How does a protein hold on to a surface where greasy side chains lie among charged ones? Leucine, isoleucine and methionine favor being covered, while burying a glutamate or arginine is costly without a polar partner. That is the problem posed by our target, a bacterial glyoxalase-like domain protein.

Here is the target: MQTHYLEIVTPDVDATCSALERIHGTTFSDPQMELGDARIAEMSDGGTIGVRAPMHSAEEAVARPYVLVEDIDAAVEAAREAGGEIALPPMEIPGRGKCAIYLLGGNQFGLWQTLP

And here is the starting binder, a nanobody: EVQLVESGGGLVQPGGSLRLSCAASGVTFSTSIMGWFRQAPGKGREFVATHSRIRDGSRTNYADSVKGRFTISRDNAGNSVYLQMNSLRAEDTAVYYCLFSAAAVEYLAFAFGYWGQGTQVTVSS

Computed backbone of the complex, before any changes:
């Protein structure tokens, strides 16, 4: 099991990015439109961390991990069968593959299928 | 493949009106969120309005800056959304992007929705 994307939703994007740059010695990009204007940095294991603002007043700060999967349709069905509620069915992220989100145990979990 | 086709943008004087339309194709979901964001030059993308058909029913949401002036509506099939923009102001000048998502909640749709190519609205005297 490998985290492909770690999404950080925070009202303090630039401050959070600056702090993480100092803590980990990394550099965050400019906002990426296809990731909800997230600023991103590469993680040493090949995954990506993204920091973005809430896009709605009801959106709370969250850290949402997206686990890499080979077949996102099959993974969504497995999540549903395990008692997960599908909050976002598989959808295409331009240039990056497909992602989905399920709710389980009071937490939000992501799935990510990269491009072939 | 999901495709969104926007129309209705243009040049209008302050106080005027425009009606934007967006049609989604390639989708068959019982629940969905459609809406509009806008982006002025040099600014980030700003929420304008949504029409949600989710498990708790249908509802609309508006940014405070457009309440009372803009009205969002959606056709019976739910694949097309419209934005009636009245009493337009110079600050409404932006590219307006249509959004579609099968997300169960609006904030996920805003981050991970399908987006159109945008339609320009220009409000100038």
């Amino acid at each position: 099991m490998q985290t492909h994307y770690l999404e950080i939703v925070t009202p303090d994007v630039d401050a959070t990015c600056s702090a993480l740059e100092r803590i980990h010695g990394t550099t965050f990009s400019d906002p990426q439109m296809e990731l909800g204007d997230a600023r991103i940095a590469e993680m040493s294991d090949g995954g990506t961390i993204g920091v973005r603002a809430p896009m709605h007043s009801a959106e709370e700060a969250v850290a949402r991990p997206y686990v890499l999967v080979e077949d996102i349709d099959a993974a969504v069905e497995a999540a549903r069968e395990a008692g997960g509620e599908i909050a976002l069915p598989p959808m295409e992220i331009p240039g990056r593959g497909k992602c989905a989100i399920y709710l389980l145990g009071g937490n939000q979990f992501g799935l990510w299928q990269t491009l072939p | 493949e999901v495709q969104l086709v926007e129309s209705g943008g243009g040049l209008v004087q302050p106080g005027g009106s425009l009606r934007l339309s967006c049609a989604a194709s390639g989708v068959t979901f019982s629940t969905s969120i459609m809406g509009w964001f806008r982006q002025a030059p040099g600014k980030g993308r700003e929420f304008v309005a949504t029409h949600s058909r989710i498990r708790d029913g249908s509802r609309t949401n508006y940014a405070d800056s457009v309440k009372g002036r803009f009205t969002i509506s959606r056709d019976n099939a739910g694949n097309s959304v419209y934005l009636q923009m009245n009493s337009l102001r110079a600050e409404d000048t932006a590219v307006y992007y249509c959004l579609f998502s099968a997300a169960a909640v609006e904030y996920l749709a805003f981050a991970f929705g399908y987006w159109g190519q945008g339609t320009q609205v220009t409000v100038s005297s």

Nothing here has been measured; every structure and outcome is a prediction. Numbering is sequential along each chain, following no antibody scheme. Mutated residues are the binder's, and the residues they touch are the target's.

## Round 1

We begin with F29Y, A102V and F112D. Phe29 and Ala102 touch target Pro89, while Phe112 nestles among Glu7, Tyr66, Leu88, Ile93 and Cys99. Following these mutations, the complex shows severely impaired predicted binding. No reliable pose emerges. Aspartate in a largely nonpolar pocket is a plausible culprit, though it isn't tested alone.

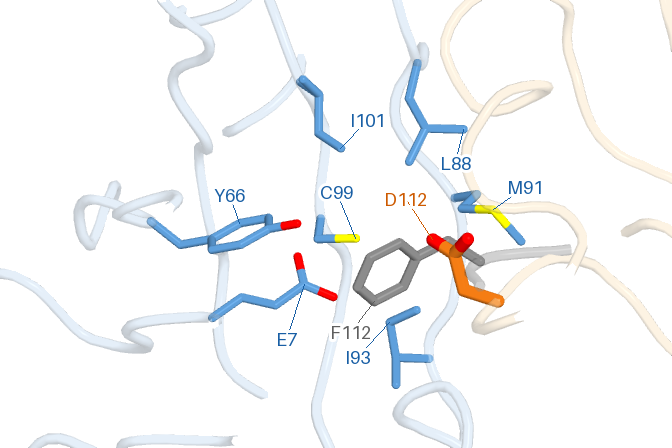
F112D laid onto the earlier pose near target Glu7, Tyr66 and Leu88, with the old side chain gray, the new orange and target residues blue. The close-ups each come from a single predicted structure, whose polar contacts are dashed; some don't hold up in repeat predictions, and the text doesn't count them.

## Round 2

A102P replaces the alanine resting on Pro89. It appears beneficial to modelled binding and becomes the current lead. Proline reaches Leu88 and Met91 as well, probably adding nonpolar contact while stiffening the CDR3 loop.

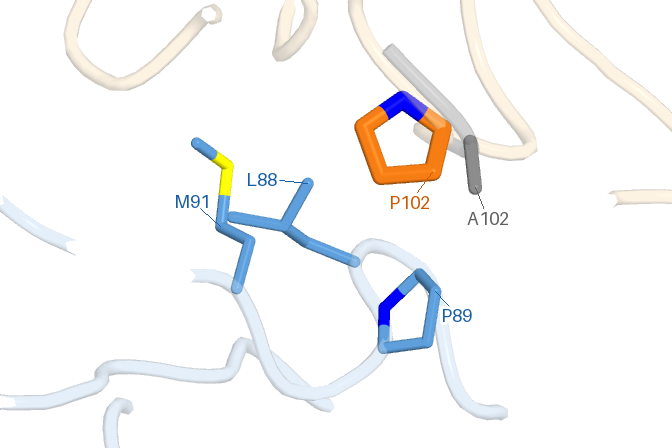
A102P beside target Leu88, Pro89 and Met91.

## Round 3

Gly113 only grazes Met91. If the binder is given G113R, it is predicted to bind far worse. The model finds no convincing pose; perhaps this position lacks room, or needs glycine's backbone freedom.

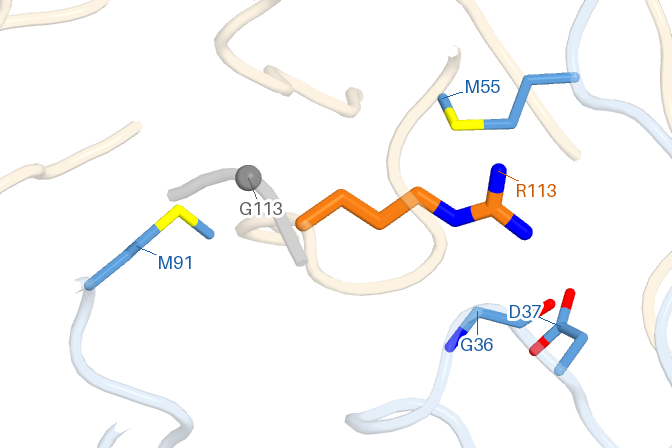
G113R with target Asp37, Met55 and Met91.

## Round 4

Next come Y107W, F110G and F112W. Tyr107 touches Ala58 and Glu59, Phe110 touches Met55 and His56, and Phe112 occupies its pocket. This form is predicted to grip more tightly, and we carry all three forward. Trp107 adds His56 and Gln108, Gly110 nearly lets go, and binder Trp112 stays pocketed. Broader rings may help, but we cannot apportion the credit.

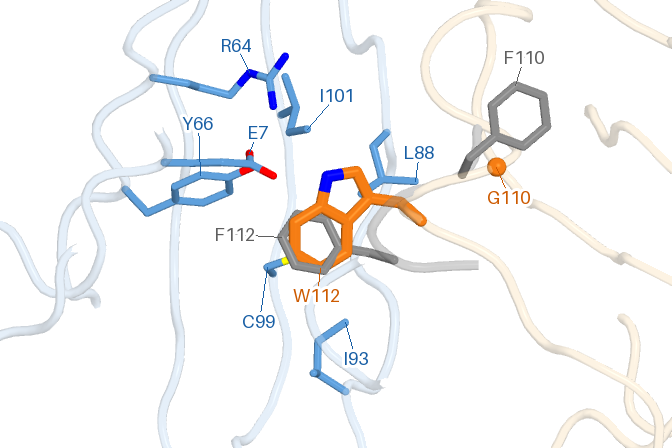
F112W and F110G, with target Glu7, Tyr66, Leu88 and Ile93.

## Round 5

Now consider P102I, A104V and W107T. Pro102 covers Leu88, Pro89 and Met91, Ala104 pairs backbones with Ala87, and Trp107 spans His56, Ala58, Glu59 and Gln108. When introduced together, they greatly impair predicted binding. Val104 keeps the backbone hydrogen bond, but Ile102 retains only Pro89 and Thr107 loses Gln108, suggesting that reduced coverage hurts.

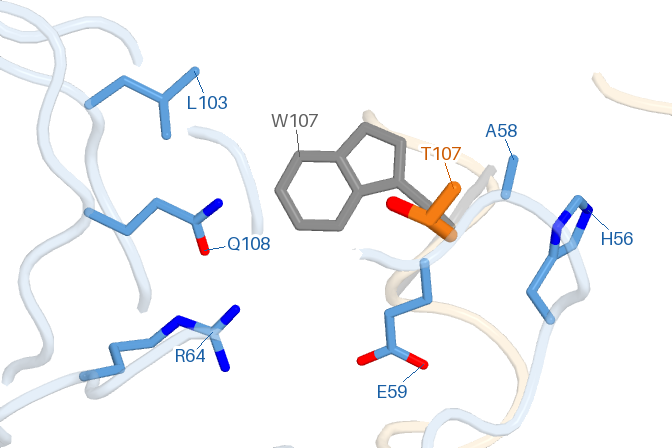
W107T near target His56, Ala58, Glu59 and Gln108.

## Round 6

Take T31N, R55S and A104L. Thr31 has no lasting contact, Arg55 forms a salt bridge with Glu85, and Ala104 sits on Ala87. In their presence, computed binding appears enhanced, making this the current lead. Asn31 and Ser55 make no persistent contact, while Leu104 keeps the backbone bond and adds Ile86 and Pro89. That nonpolar packing may explain the gain, though it isn't isolated.

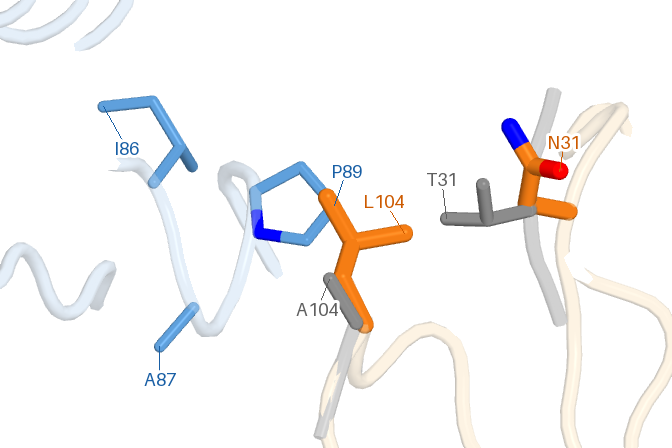
A104L and T31N, with target Ile86, Ala87 and Pro89.

## Round 7

G113Y changes the glycine skimming Met91. Following this mutation, the complex shows much weaker predicted binding. Tyrosine gains little contact, and neighboring binder Trp112 loses Glu7, Ile101 and a hydrogen bond it has acquired to Tyr66. Bulk here seems to unseat the tryptophan.

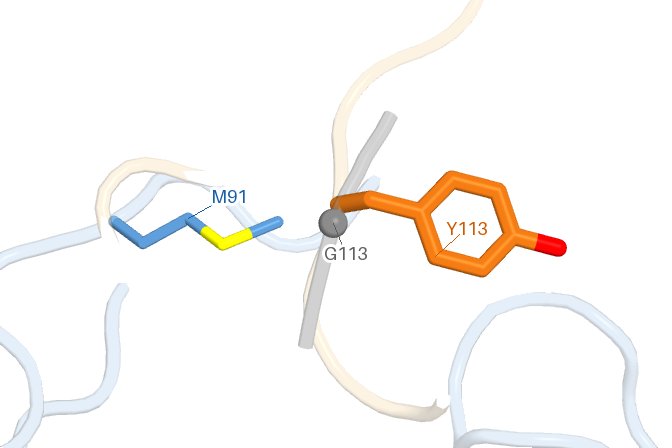
G113Y beside target Met91.

## Round 8

We turn to L104E, W107Y and W112F. Leu104 covers Ile86, Ala87 and Pro89, Trp107 touches Ala58, Glu59, Leu103 and Gln108, and binder Trp112 fills the pocket. The combination appears detrimental to modelled binding. Glu104 loses Pro89, Tyr107 loses Leu103 and Gln108, and Phe112 keeps only Leu88, Cys99 and Ile101. Each loss could contribute.

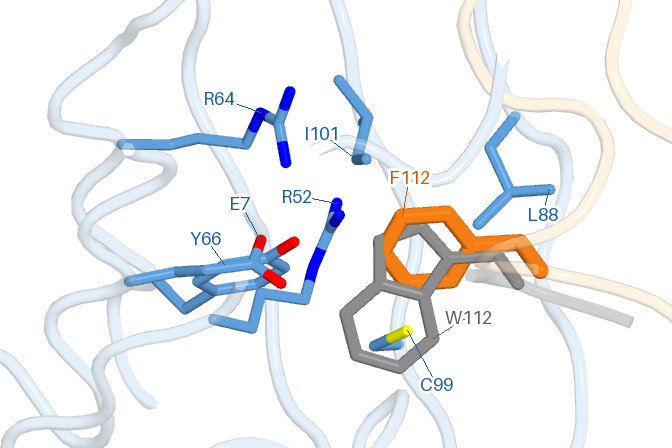
W112F among target Tyr66, Leu88, Cys99 and Ile101.

## Round 9

Val105 leans on Ala87. Given V105Y, the binder is predicted to bind worse. Tyrosine gains a hydrogen bond to Glu85, but binder Leu104 slips off Ile86 and Pro89. The new bond apparently fails to repay the lost packing.

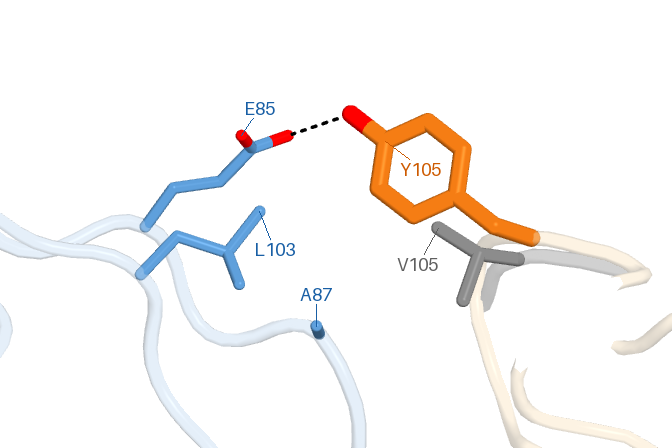
V105Y near target Glu85, Ala87 and Leu103.

## Round 10

Here we have A109S, G110R and Y114F. Ala109 and Gly110 brush Met55, while Tyr114 lies against Met91 and hydrogen-bonds to the Glu92 backbone. This form is expected to grip far less tightly. Without a dependable pose, we can only suspect arginine's charge or the missing hydroxyl.

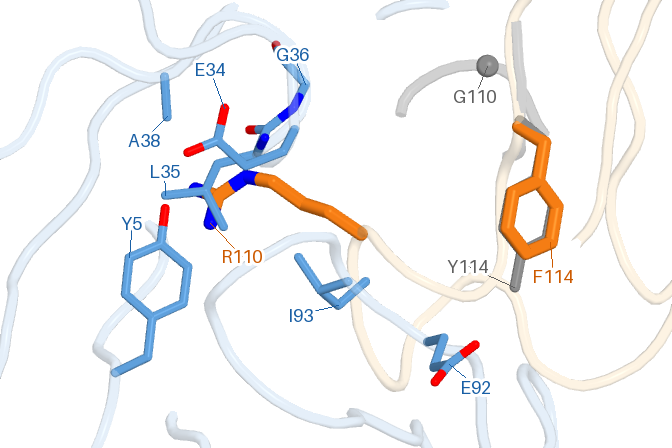
Y114F and G110R laid onto the earlier pose, near target Glu34, Leu35, Glu92 and Ile93.

## Round 11

Now we try E106L, W107Y and Y114E. Glu106 hardly meets His56, Trp107 stretches from Ala58 to Gln108, and Tyr114 holds Met91 and Glu92. Introduced together, they sharply impair computed binding. The pose shifts: Leu106 finds Ala58, but Tyr107 keeps only Gln108, Glu114 disengages and binder Leu104 loses its packing. Glutamate probably suits the neighborhood of Glu92 poorly.

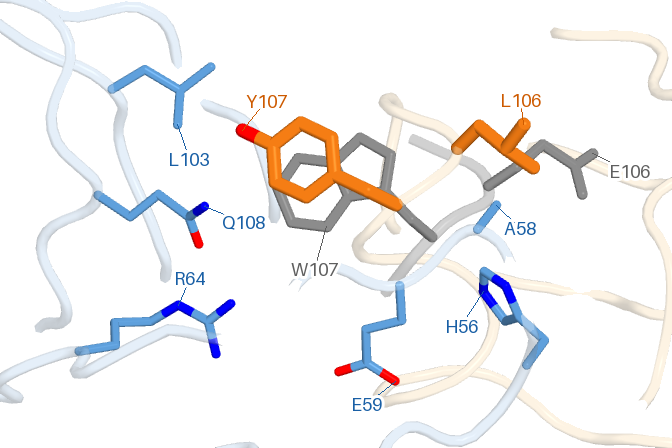
W107Y and E106L near target His56, Ala58, Glu59 and Gln108.

## Round 12

W112L changes only the tryptophan seated between Tyr66 and the pocket's nonpolar residues. In its presence, predicted binding appears greatly diminished. Leucine touches just Leu88. Being hydrophobic seems insufficient; the pocket likely rewards a broad ring and a hydrogen bond.

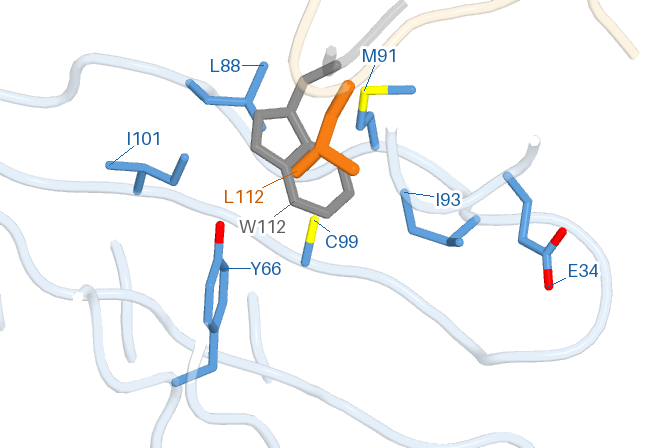
W112L among target Tyr66, Leu88, Ile93 and Ile101.

## Round 13

Pro102 now rests on Leu88 and Met91. Following P102E, the complex shows heavily impaired modelled binding. Glutamate merely grazes Pro89, presumably because this oily patch offers its charge no partner and the loop loses proline's restraint.

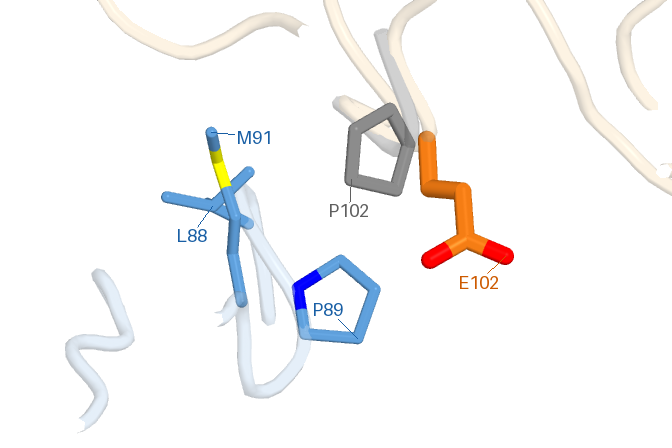
P102E beside target Leu88, Pro89 and Met91.

## Round 14

Consider L108V, A111P and W112F. Leu108 contacts Ala87 and Ile101, Ala111 contacts Arg52, and binder Trp112 bonds to Tyr66. The set appears strongly detrimental to predicted binding. Pro111 adds Met55 and Phe112 stays well surrounded, but the hydrogen bond disappears and the shorter Val108 scarcely reaches its partners. Either loss may matter.

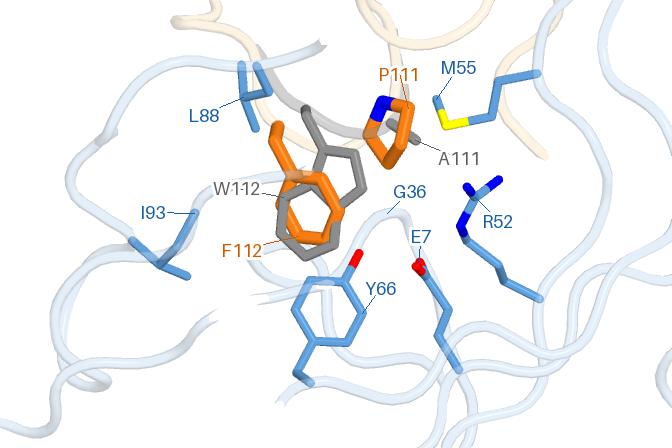
W112F and A111P with target Arg52, Met55, Tyr66 and Leu88.

## Round 15

E106T, W112Y and Y114F alter the residues that brush His56, fill the pocket and bond to Glu92, respectively. Given these, the binder is expected to bind much worse. Thr106 makes a backbone-mediated hydrogen bond with His56, and Tyr112 bonds to Glu7 and Tyr66. Yet Tyr112 loses Ile93 and Phe114 loses Glu92, so extra polar contacts apparently don't compensate.

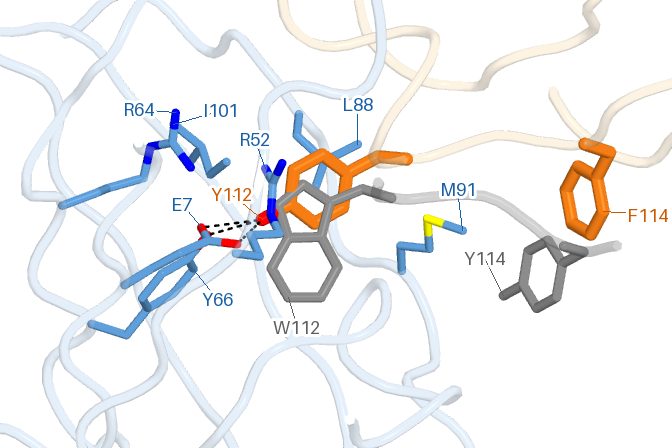
W112Y and Y114F with target Glu7, Tyr66, Leu88 and Met91.

## Round 16

Take W107H, A111T and Y114Q. Trp107 covers the patch around Glu59, Ala111 touches Arg52, and Tyr114 holds Met91 and Glu92. This form is predicted to grip far less tightly. Thr111 hydrogen-bonds to Arg52, but His107 trades Leu103 and Gln108 for His56, and Gln114 barely reaches Met91. Lost aromatic surface is a likely cause.

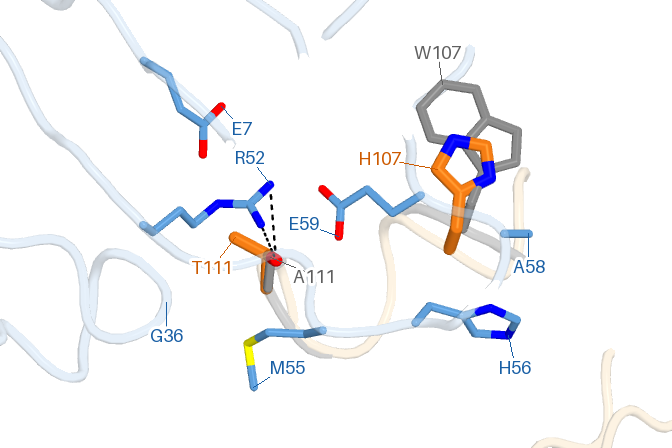
W107H and A111T near target Arg52, His56, Ala58 and Glu59.

## The design and its target

The best design comes from round 6 and carries T31N, R55S, A102P, A104L, Y107W, F110G and F112W. It is predicted to bind far better than the start, through a confidently modelled interface.

Its sequence is: EVQLVESGGGLVQPGGSLRLSCAASGVTFSNSIMGWFRQAPGKGREFVATHSRISDGSRTNYADSVKGRFTISRDNAGNSVYLQMNSLRAEDTAVYYCLFSPALVEWLAGAWGYWGQGTQVTVSS

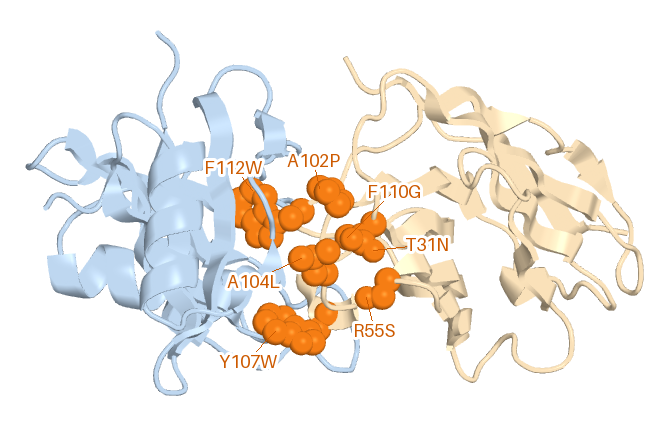
The final complex, with the target pale blue, the binder pale orange and the mutated side chains as orange spheres.

So what does this target want? The predictions favor a CDR3 that covers its nonpolar patches. They favor tryptophan at binder position 112, filling the pocket and bonding to target Tyr66, with glycine beside it at 113. Proline at 102 suits target Leu88 and Met91, and a compact valine at 105 suits Ala87.

With less certainty, since these positions change only alongside others, they favor leucine at 104 over target Ile86, Ala87 and Pro89, leucine at 108 against Ile101, tryptophan at 107 reaching Leu103 and Gln108, and tyrosine at 114 bonding to the Glu92 backbone.

They disfavor acidic side chains on the oily patches, bulk at 113, smaller residues at 112, and hydrogen bonds gained at the expense of packing.